A tryptophan, with its broad indole ring and single side-chain hydrogen-bond donor, is the most distinctive residue of the site addressed here on a bacterial phosphatase of the PAP2 family. It belongs to a largely helical surface that also presents several phenylalanines, a tyrosine and a few polar groups.

The target has the sequence: MLNSPELLQKLRPFSIENLEDIGDILQYALPWAALLALALQGDVRAAQNWTYAGLSTTALTHLLKLIFNFTPLGRRPNGSSYSFPSGHTSSAFMGAAFVHFQFGFPWAIAPYLLAGLTGYSRIWAKEHWVRDVIAGAALGIGMVYLFLATR

The binder is a nanobody, and its starting sequence is: EVQLVESGGGLVQPGGSLRLSCAASGFLFFIFYMSWVRQAPGKGLEWIGRIESLGDTYYNPSLESLVTISRDNSKNTLYLQMNSLRAEDTATYYCARTKGLIPRDPLRAIDYWGQGTTVTVSS

All structures and outcomes described here come from computation, and none has been measured in an experiment. Residues are numbered sequentially along each chain, without an antibody numbering scheme.

In the starting model, the binder's CDR1 and CDR2 loops gather around target Trp107 and the neighbouring Phe103, Gly104 and Pro106. CDR3 pairs its backbone with target Phe101 and Gln102 and reaches the target's C-terminal stretch, from Tyr145 to Arg151. Target Gln41, Asp43 and Arg45 supply further polar contacts. Each mutant is made from, and compared with, the working design, meaning the best sequence up to that point.

The CDR3 mutation P103L has a positive predicted effect. Binder Pro103 has no lasting contact with the target, whereas leucine rests against target Ala149. The longer aliphatic side chain probably extends the hydrophobic interface, although releasing the proline's constraint on the backbone may also contribute. P103L enters the working design.

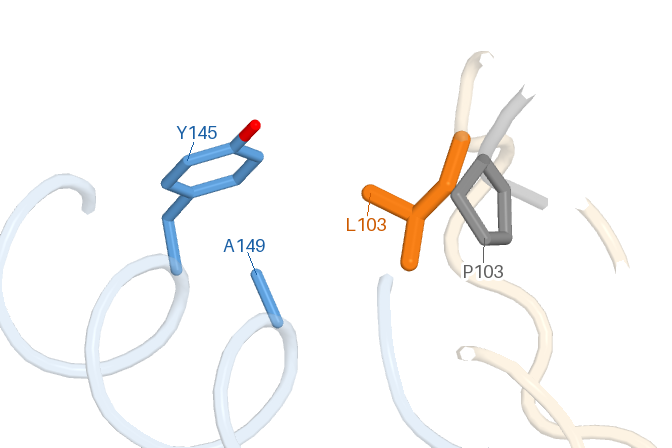
P103L is shown with the old side chain in gray, the new one in orange, and target Tyr145 and Ala149 in blue. Only one of the repeated predictions is pictured each time, with dashes for its possible hydrogen bonds; the text goes by what most predictions agree on, which may be fewer bonds.

For K99F, also in CDR3, the predicted effect is strongly negative. Binder Lys99 donates hydrogen bonds to the backbone of target Leu148 and Arg151, and with phenylalanine in its place the nanobody cannot be positioned reliably. A plausible reason is that carbonyls near the end of a helix suit a flexible, positively charged donor, a role that a phenyl ring cannot fill. Lysine stays.

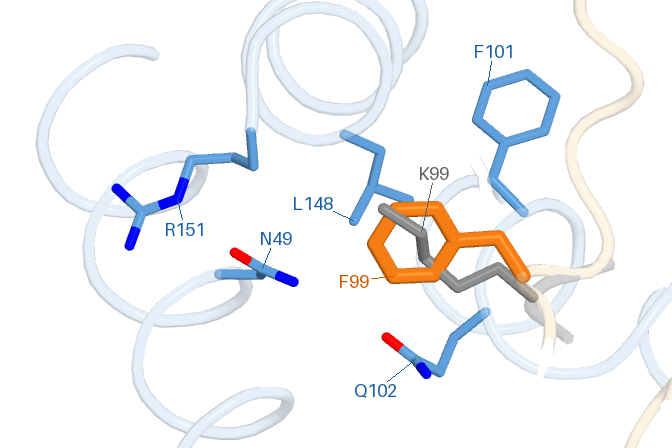
K99F is shown with target Gln102, Leu148 and Arg151.

The double mutant F32L+L101G has a large negative predicted effect and is set aside. In the working design, Phe32 of CDR1 lies against target Phe103, while Leu101 of CDR3 sits among target Phe101, Tyr145, Leu148 and Ala149. The mutant yields no trustworthy arrangement of the two chains. Glycine would leave that hydrophobic cluster unfilled and loosen the loop, but the loss cannot be assigned to either mutation alone.

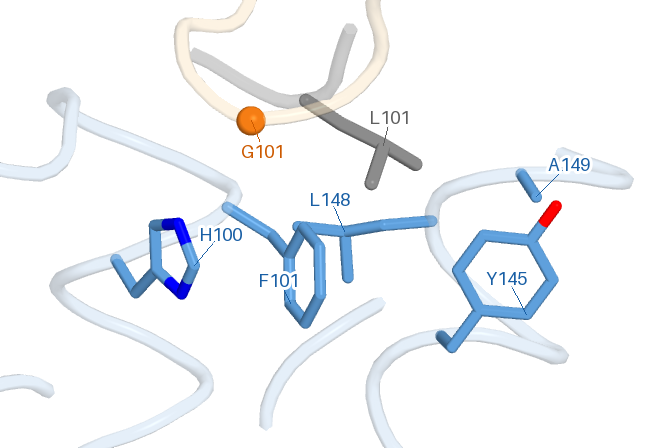
L101G is shown among target Phe101, Tyr145, Leu148 and Ala149.

With L101I, the predicted effect is positive, and the mutation is carried forward. Isoleucine keeps the main-chain hydrogen bond to target Phe101 and touches the same hydrophobic residues as leucine, so the contacts do not explain the gain. Its β-branched shape may fit the cluster better or steady the local backbone.

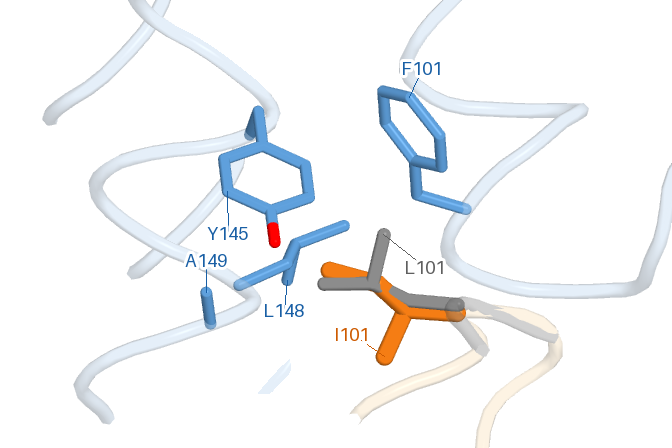
L101I is shown against target Phe101, Tyr145, Leu148 and Ala149.

In CDR1, I31V is predicted to be neutral. Valine preserves both the packing against target Phe103 and Trp107 and the hydrogen bond from the binder's backbone to that tryptophan. The extra carbon of isoleucine therefore seems dispensable, but with nothing gained, the working design retains Ile31.

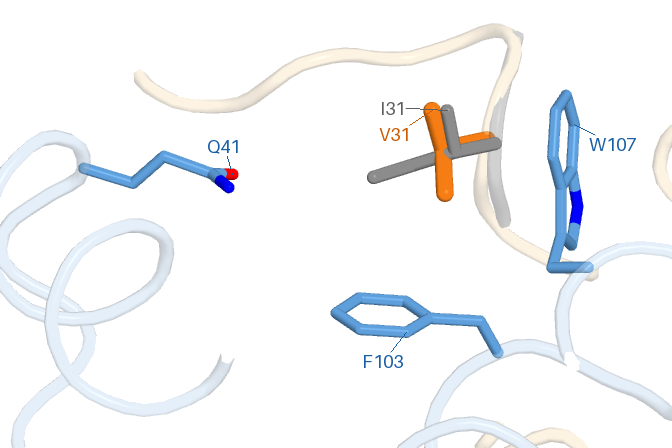
I31V is shown beside target Gln41, Phe103 and Trp107.

F32N gives a positive predicted effect and joins the working design. Asparagine lies against target Phe103 as the binder's phenylalanine does, which suggests that this CDR1 position needs no aromatic ring. No new contact accounts for the advantage of the smaller, polar side chain.

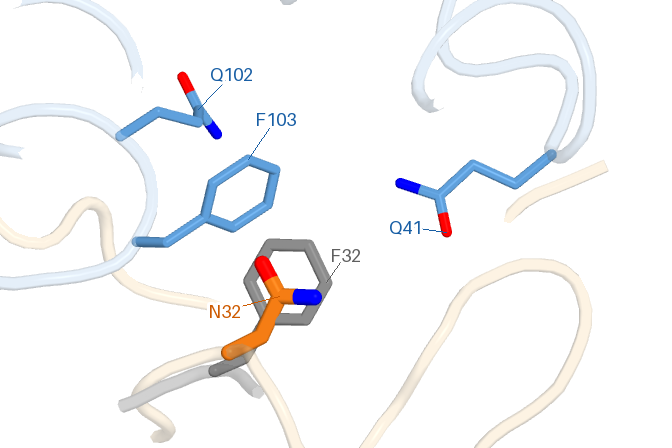
F32N is shown near target Gln41, Gln102 and Phe103.

The predicted effect of I101D is strongly negative. Binder residue 101 loses its packing against target Phe101, Tyr145, Leu148 and Ala149, along with its main-chain bond to Phe101, and instead hydrogen-bonds to the backbone of target Phe105. The adjacent binder Ile102 picks up contacts with target Phe101 and Leu148, evidently without compensating. The likely cause is the cost of taking a carboxylate out of water and into nonpolar surroundings. Isoleucine is kept.

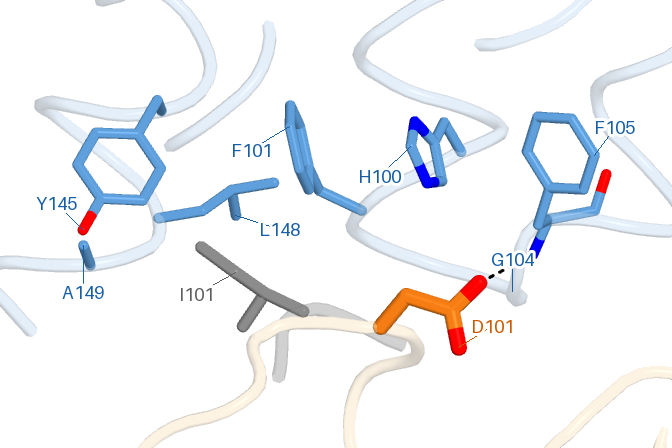
I101D is shown with target Phe101, Phe105, Tyr145 and Leu148.

R108Y, in CDR3, leaves the prediction essentially unchanged and is not adopted. Binder Arg108 hydrogen-bonds to the backbone of target Ala149, whereas tyrosine finds no stable partner. Binder Asp111 also comes close to the similarly charged target Asp43. That both changes are tolerated suggests that the arginine's bond contributes little.

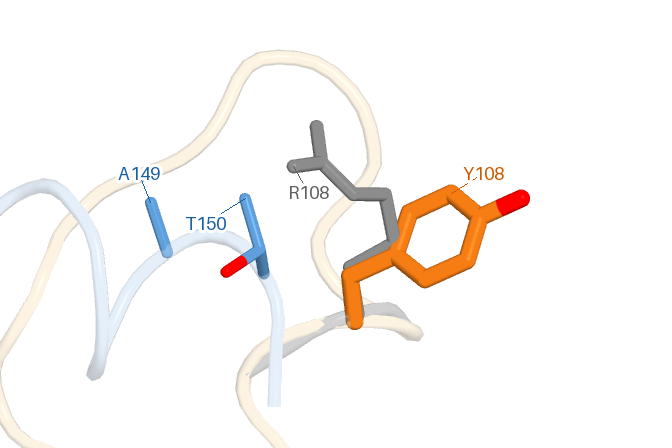
R108Y is shown near target Ala149 and Thr150.

For F30L the predicted effect is neutral. Binder Phe30 leans on target Trp107, which the smaller leucine only grazes. This CDR1 contact between aromatic rings thus appears to be a secondary one. Phenylalanine remains in the working design.

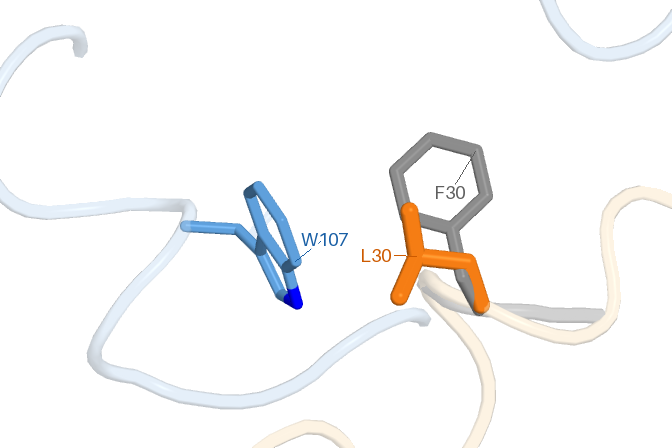
F30L is shown next to target Trp107.

The CDR1 mutant Y33H has no appreciable predicted effect and is not taken forward. Binder Tyr33 covers target Gly104, where the absence of a side chain lets a ring approach the backbone. Histidine makes only glancing contact with target Phe103 and Gly104, and the backbone bond from binder Ile31 to target Trp107 disappears. Neither interaction seems decisive here.

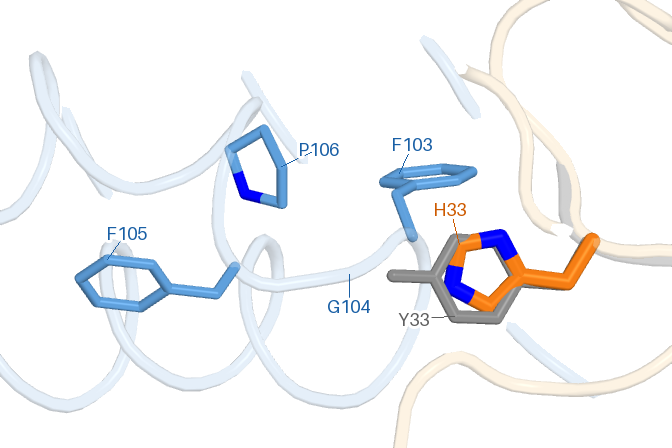
Y33H is shown alongside target Phe103, Gly104, Phe105 and Pro106.

In CDR2, S53R carries a negative predicted effect, so serine stays. Binder Ser53 both touches target Trp107 and hydrogen-bonds to it, while arginine keeps the contact without the bond. In addition, binder Leu54 parts from target Pro106, and binder Tyr112 loses its hydrogen bond to target Asp43. The long side chain may be too bulky to let the loop settle.

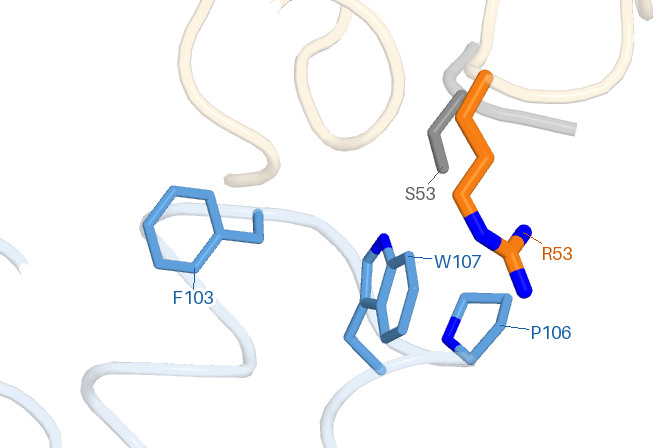
S53R is shown with target Phe103, Pro106 and Trp107.

I31H produces a large negative predicted effect and is discarded. Binder Ile31 nestles against target Phe103 and Trp107, but the histidine mutant gives no dependable model from which to read new contacts. The polar imidazole may be a poor match for an aromatic surface that accepts both isoleucine and valine.

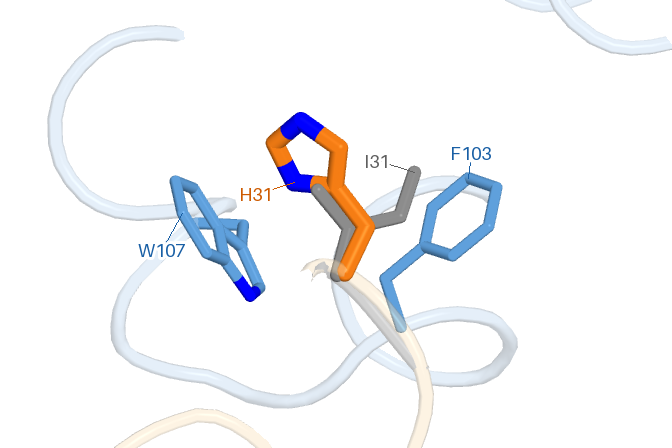
I31H, laid onto the working design's pose, is shown with target Phe103 and Trp107.

With Y33Q, the predicted effect is neutral, and tyrosine is retained. Glutamine exchanges the ring's packing on target Gly104 for a light brush with target Phe103 and Gly104, and binder Leu54 loses contact with target Pro106. Together with the histidine mutant, this suggests that binder position 33 is fairly permissive.

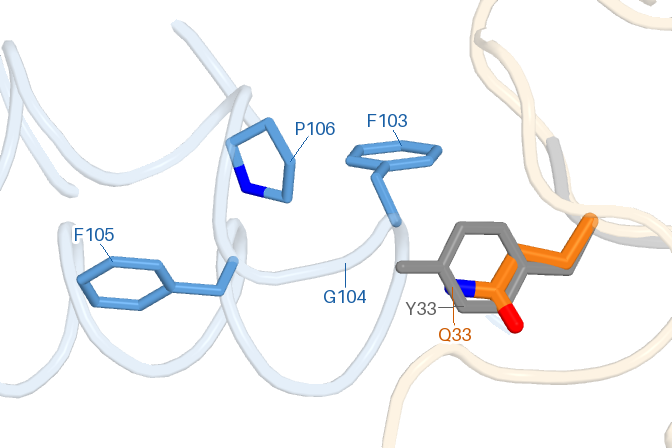
Y33Q is shown beside target Phe103, Gly104, Phe105 and Pro106.

I31Y is neutral in its predicted effect, leaving isoleucine in place. Tyrosine still lies against target Trp107, although the backbone hydrogen bond and the contact with target Phe103 are gone. Since this larger ring is accepted, size alone cannot explain the histidine result. The amount of nonpolar surface offered to the tryptophan better fits all the residues tried here.

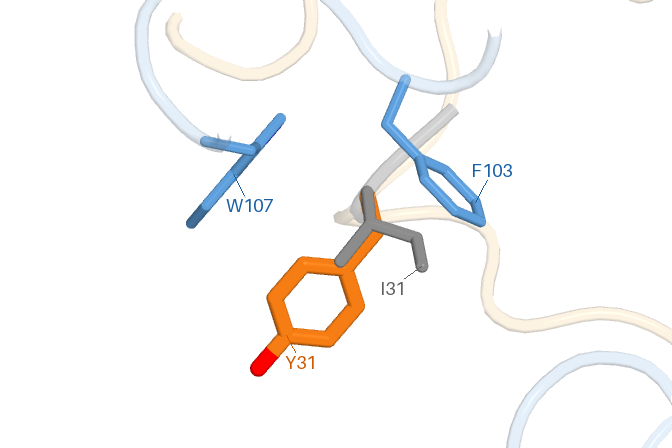
I31Y is shown against target Phe103 and Trp107.

The predicted effect of S53L is negative, and the mutation is dropped. Leucine touches target Pro106 and Trp107 but cannot make the serine's hydrogen bond. Binder Leu54 loses its hold on target Pro106, binder Ile31 loses its backbone bond to target Trp107, and binder Asp111 approaches target Asp43. Because a charged and a hydrophobic replacement both do worse, the position probably favors serine's small size, its hydroxyl, or both.

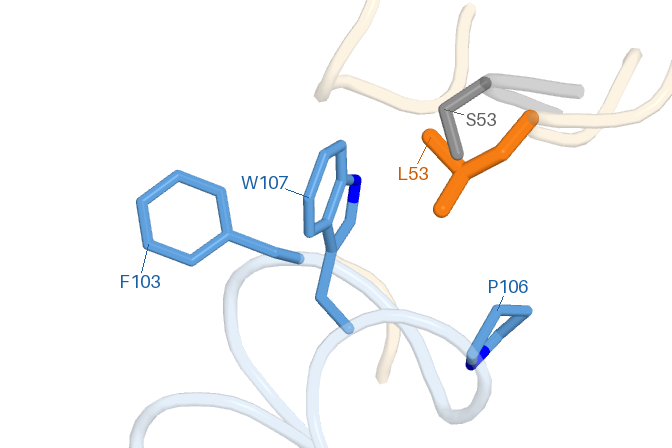
S53L is shown near target Phe103, Pro106 and Trp107.

K99R makes little difference to the prediction and is not adopted. Arginine keeps the hydrogen bond to the backbone of target Leu148, gives up that to target Arg151, and rests on target Gln102. Around it, binder Asn32 trades its contact with target Phe103 for a hydrogen bond to target Gln41. Binder Asp111 and Tyr112 lose their respective bonds to target Gln102 and Asp43, and the two aspartates draw close. Set against K99F, this tolerance suggests that a positively charged donor is what matters at binder position 99.

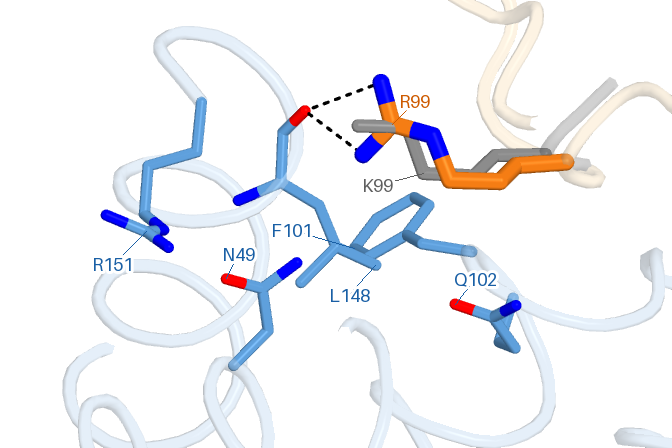
K99R is shown among target Gln102, Leu148 and Arg151.

Together, L28F+D111G have a neutral predicted effect, and neither is kept. In CDR1, phenylalanine preserves the backbone hydrogen bond to target Gln41 and adds packing against target Leu40 and Gln41. In CDR3, glycine forfeits the aspartate's bond to target Gln102, and the bond between binder Tyr112 and target Asp43 also goes. A gain may be cancelling a loss, or both mutations may matter little.

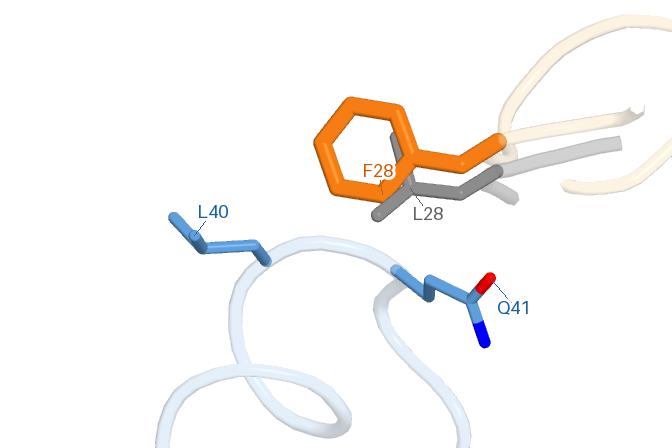
L28F is shown next to target Leu40 and Gln41.

For the CDR3 pair R104P+R108A, the predicted effect is positive, and both mutations are carried forward. Binder residue 104 has no persistent target contact before or after, and alanine at 108 gives up the bond to the backbone of target Ala149. The contact gained lies in another loop, between binder Phe27 and target Gln41, so the local contacts offer no explanation. Proline may stiffen CDR3, or removing long, charged side chains may help, but neither mutation can be credited separately.

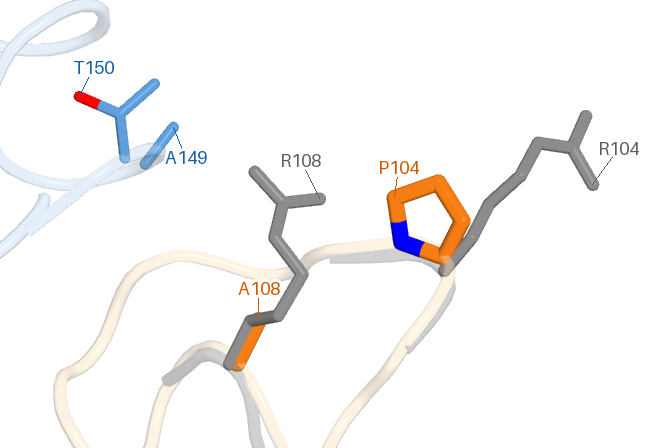
R104P+R108A is shown with target Ala149 and Thr150.

The best design overall combines F32N+L101I+P103L+R104P+R108A. Its predicted binding is far better than that of the starting sequence, although confidence in the modelled interface is only moderate.

Its sequence is: EVQLVESGGGLVQPGGSLRLSCAASGFLFFINYMSWVRQAPGKGLEWIGRIESLGDTYYNPSLESLVTISRDNSKNTLYLQMNSLRAEDTATYYCARTKGIILPDPLAAIDYWGQGTTVTVSS

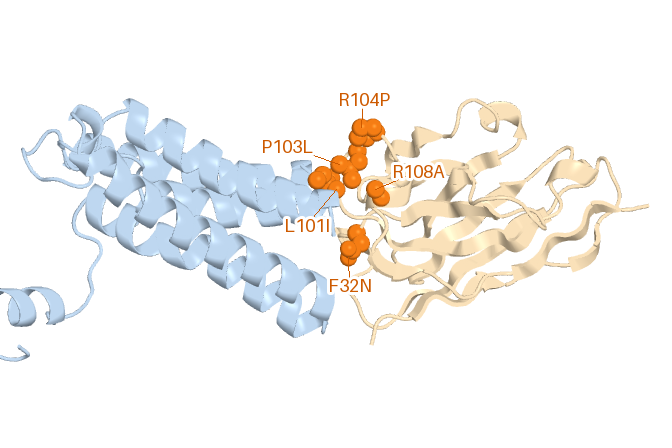
The whole final complex is shown with the target in pale blue, the binder in pale orange, and the side chains that differ from the start as orange spheres.

The predictions favor a binder that covers two hydrophobic patches on this target and places hydrogen bonds at their edges. At the cluster of target Phe101, Tyr145, Leu148 and Ala149, they favor an aliphatic residue at binder position 101, isoleucine ahead of leucine, supported by leucine at 103. Lysine or arginine at binder position 99 supplies a donor for the target's nearby backbone. Around target Phe103 and Trp107, the preference is for a largely nonpolar side chain at binder position 31, asparagine over phenylalanine at 32, and a small, hydrogen-bonding serine at 53.

Binder positions 30, 33 and 108 appear more forgiving, and proline at 104 with alanine at 108 is favored as a pair. The changes to avoid in the binder, on these predictions, are aspartate at 101, glycine there in combination with F32L, phenylalanine at 99, histidine at 31, and bulky side chains at 53.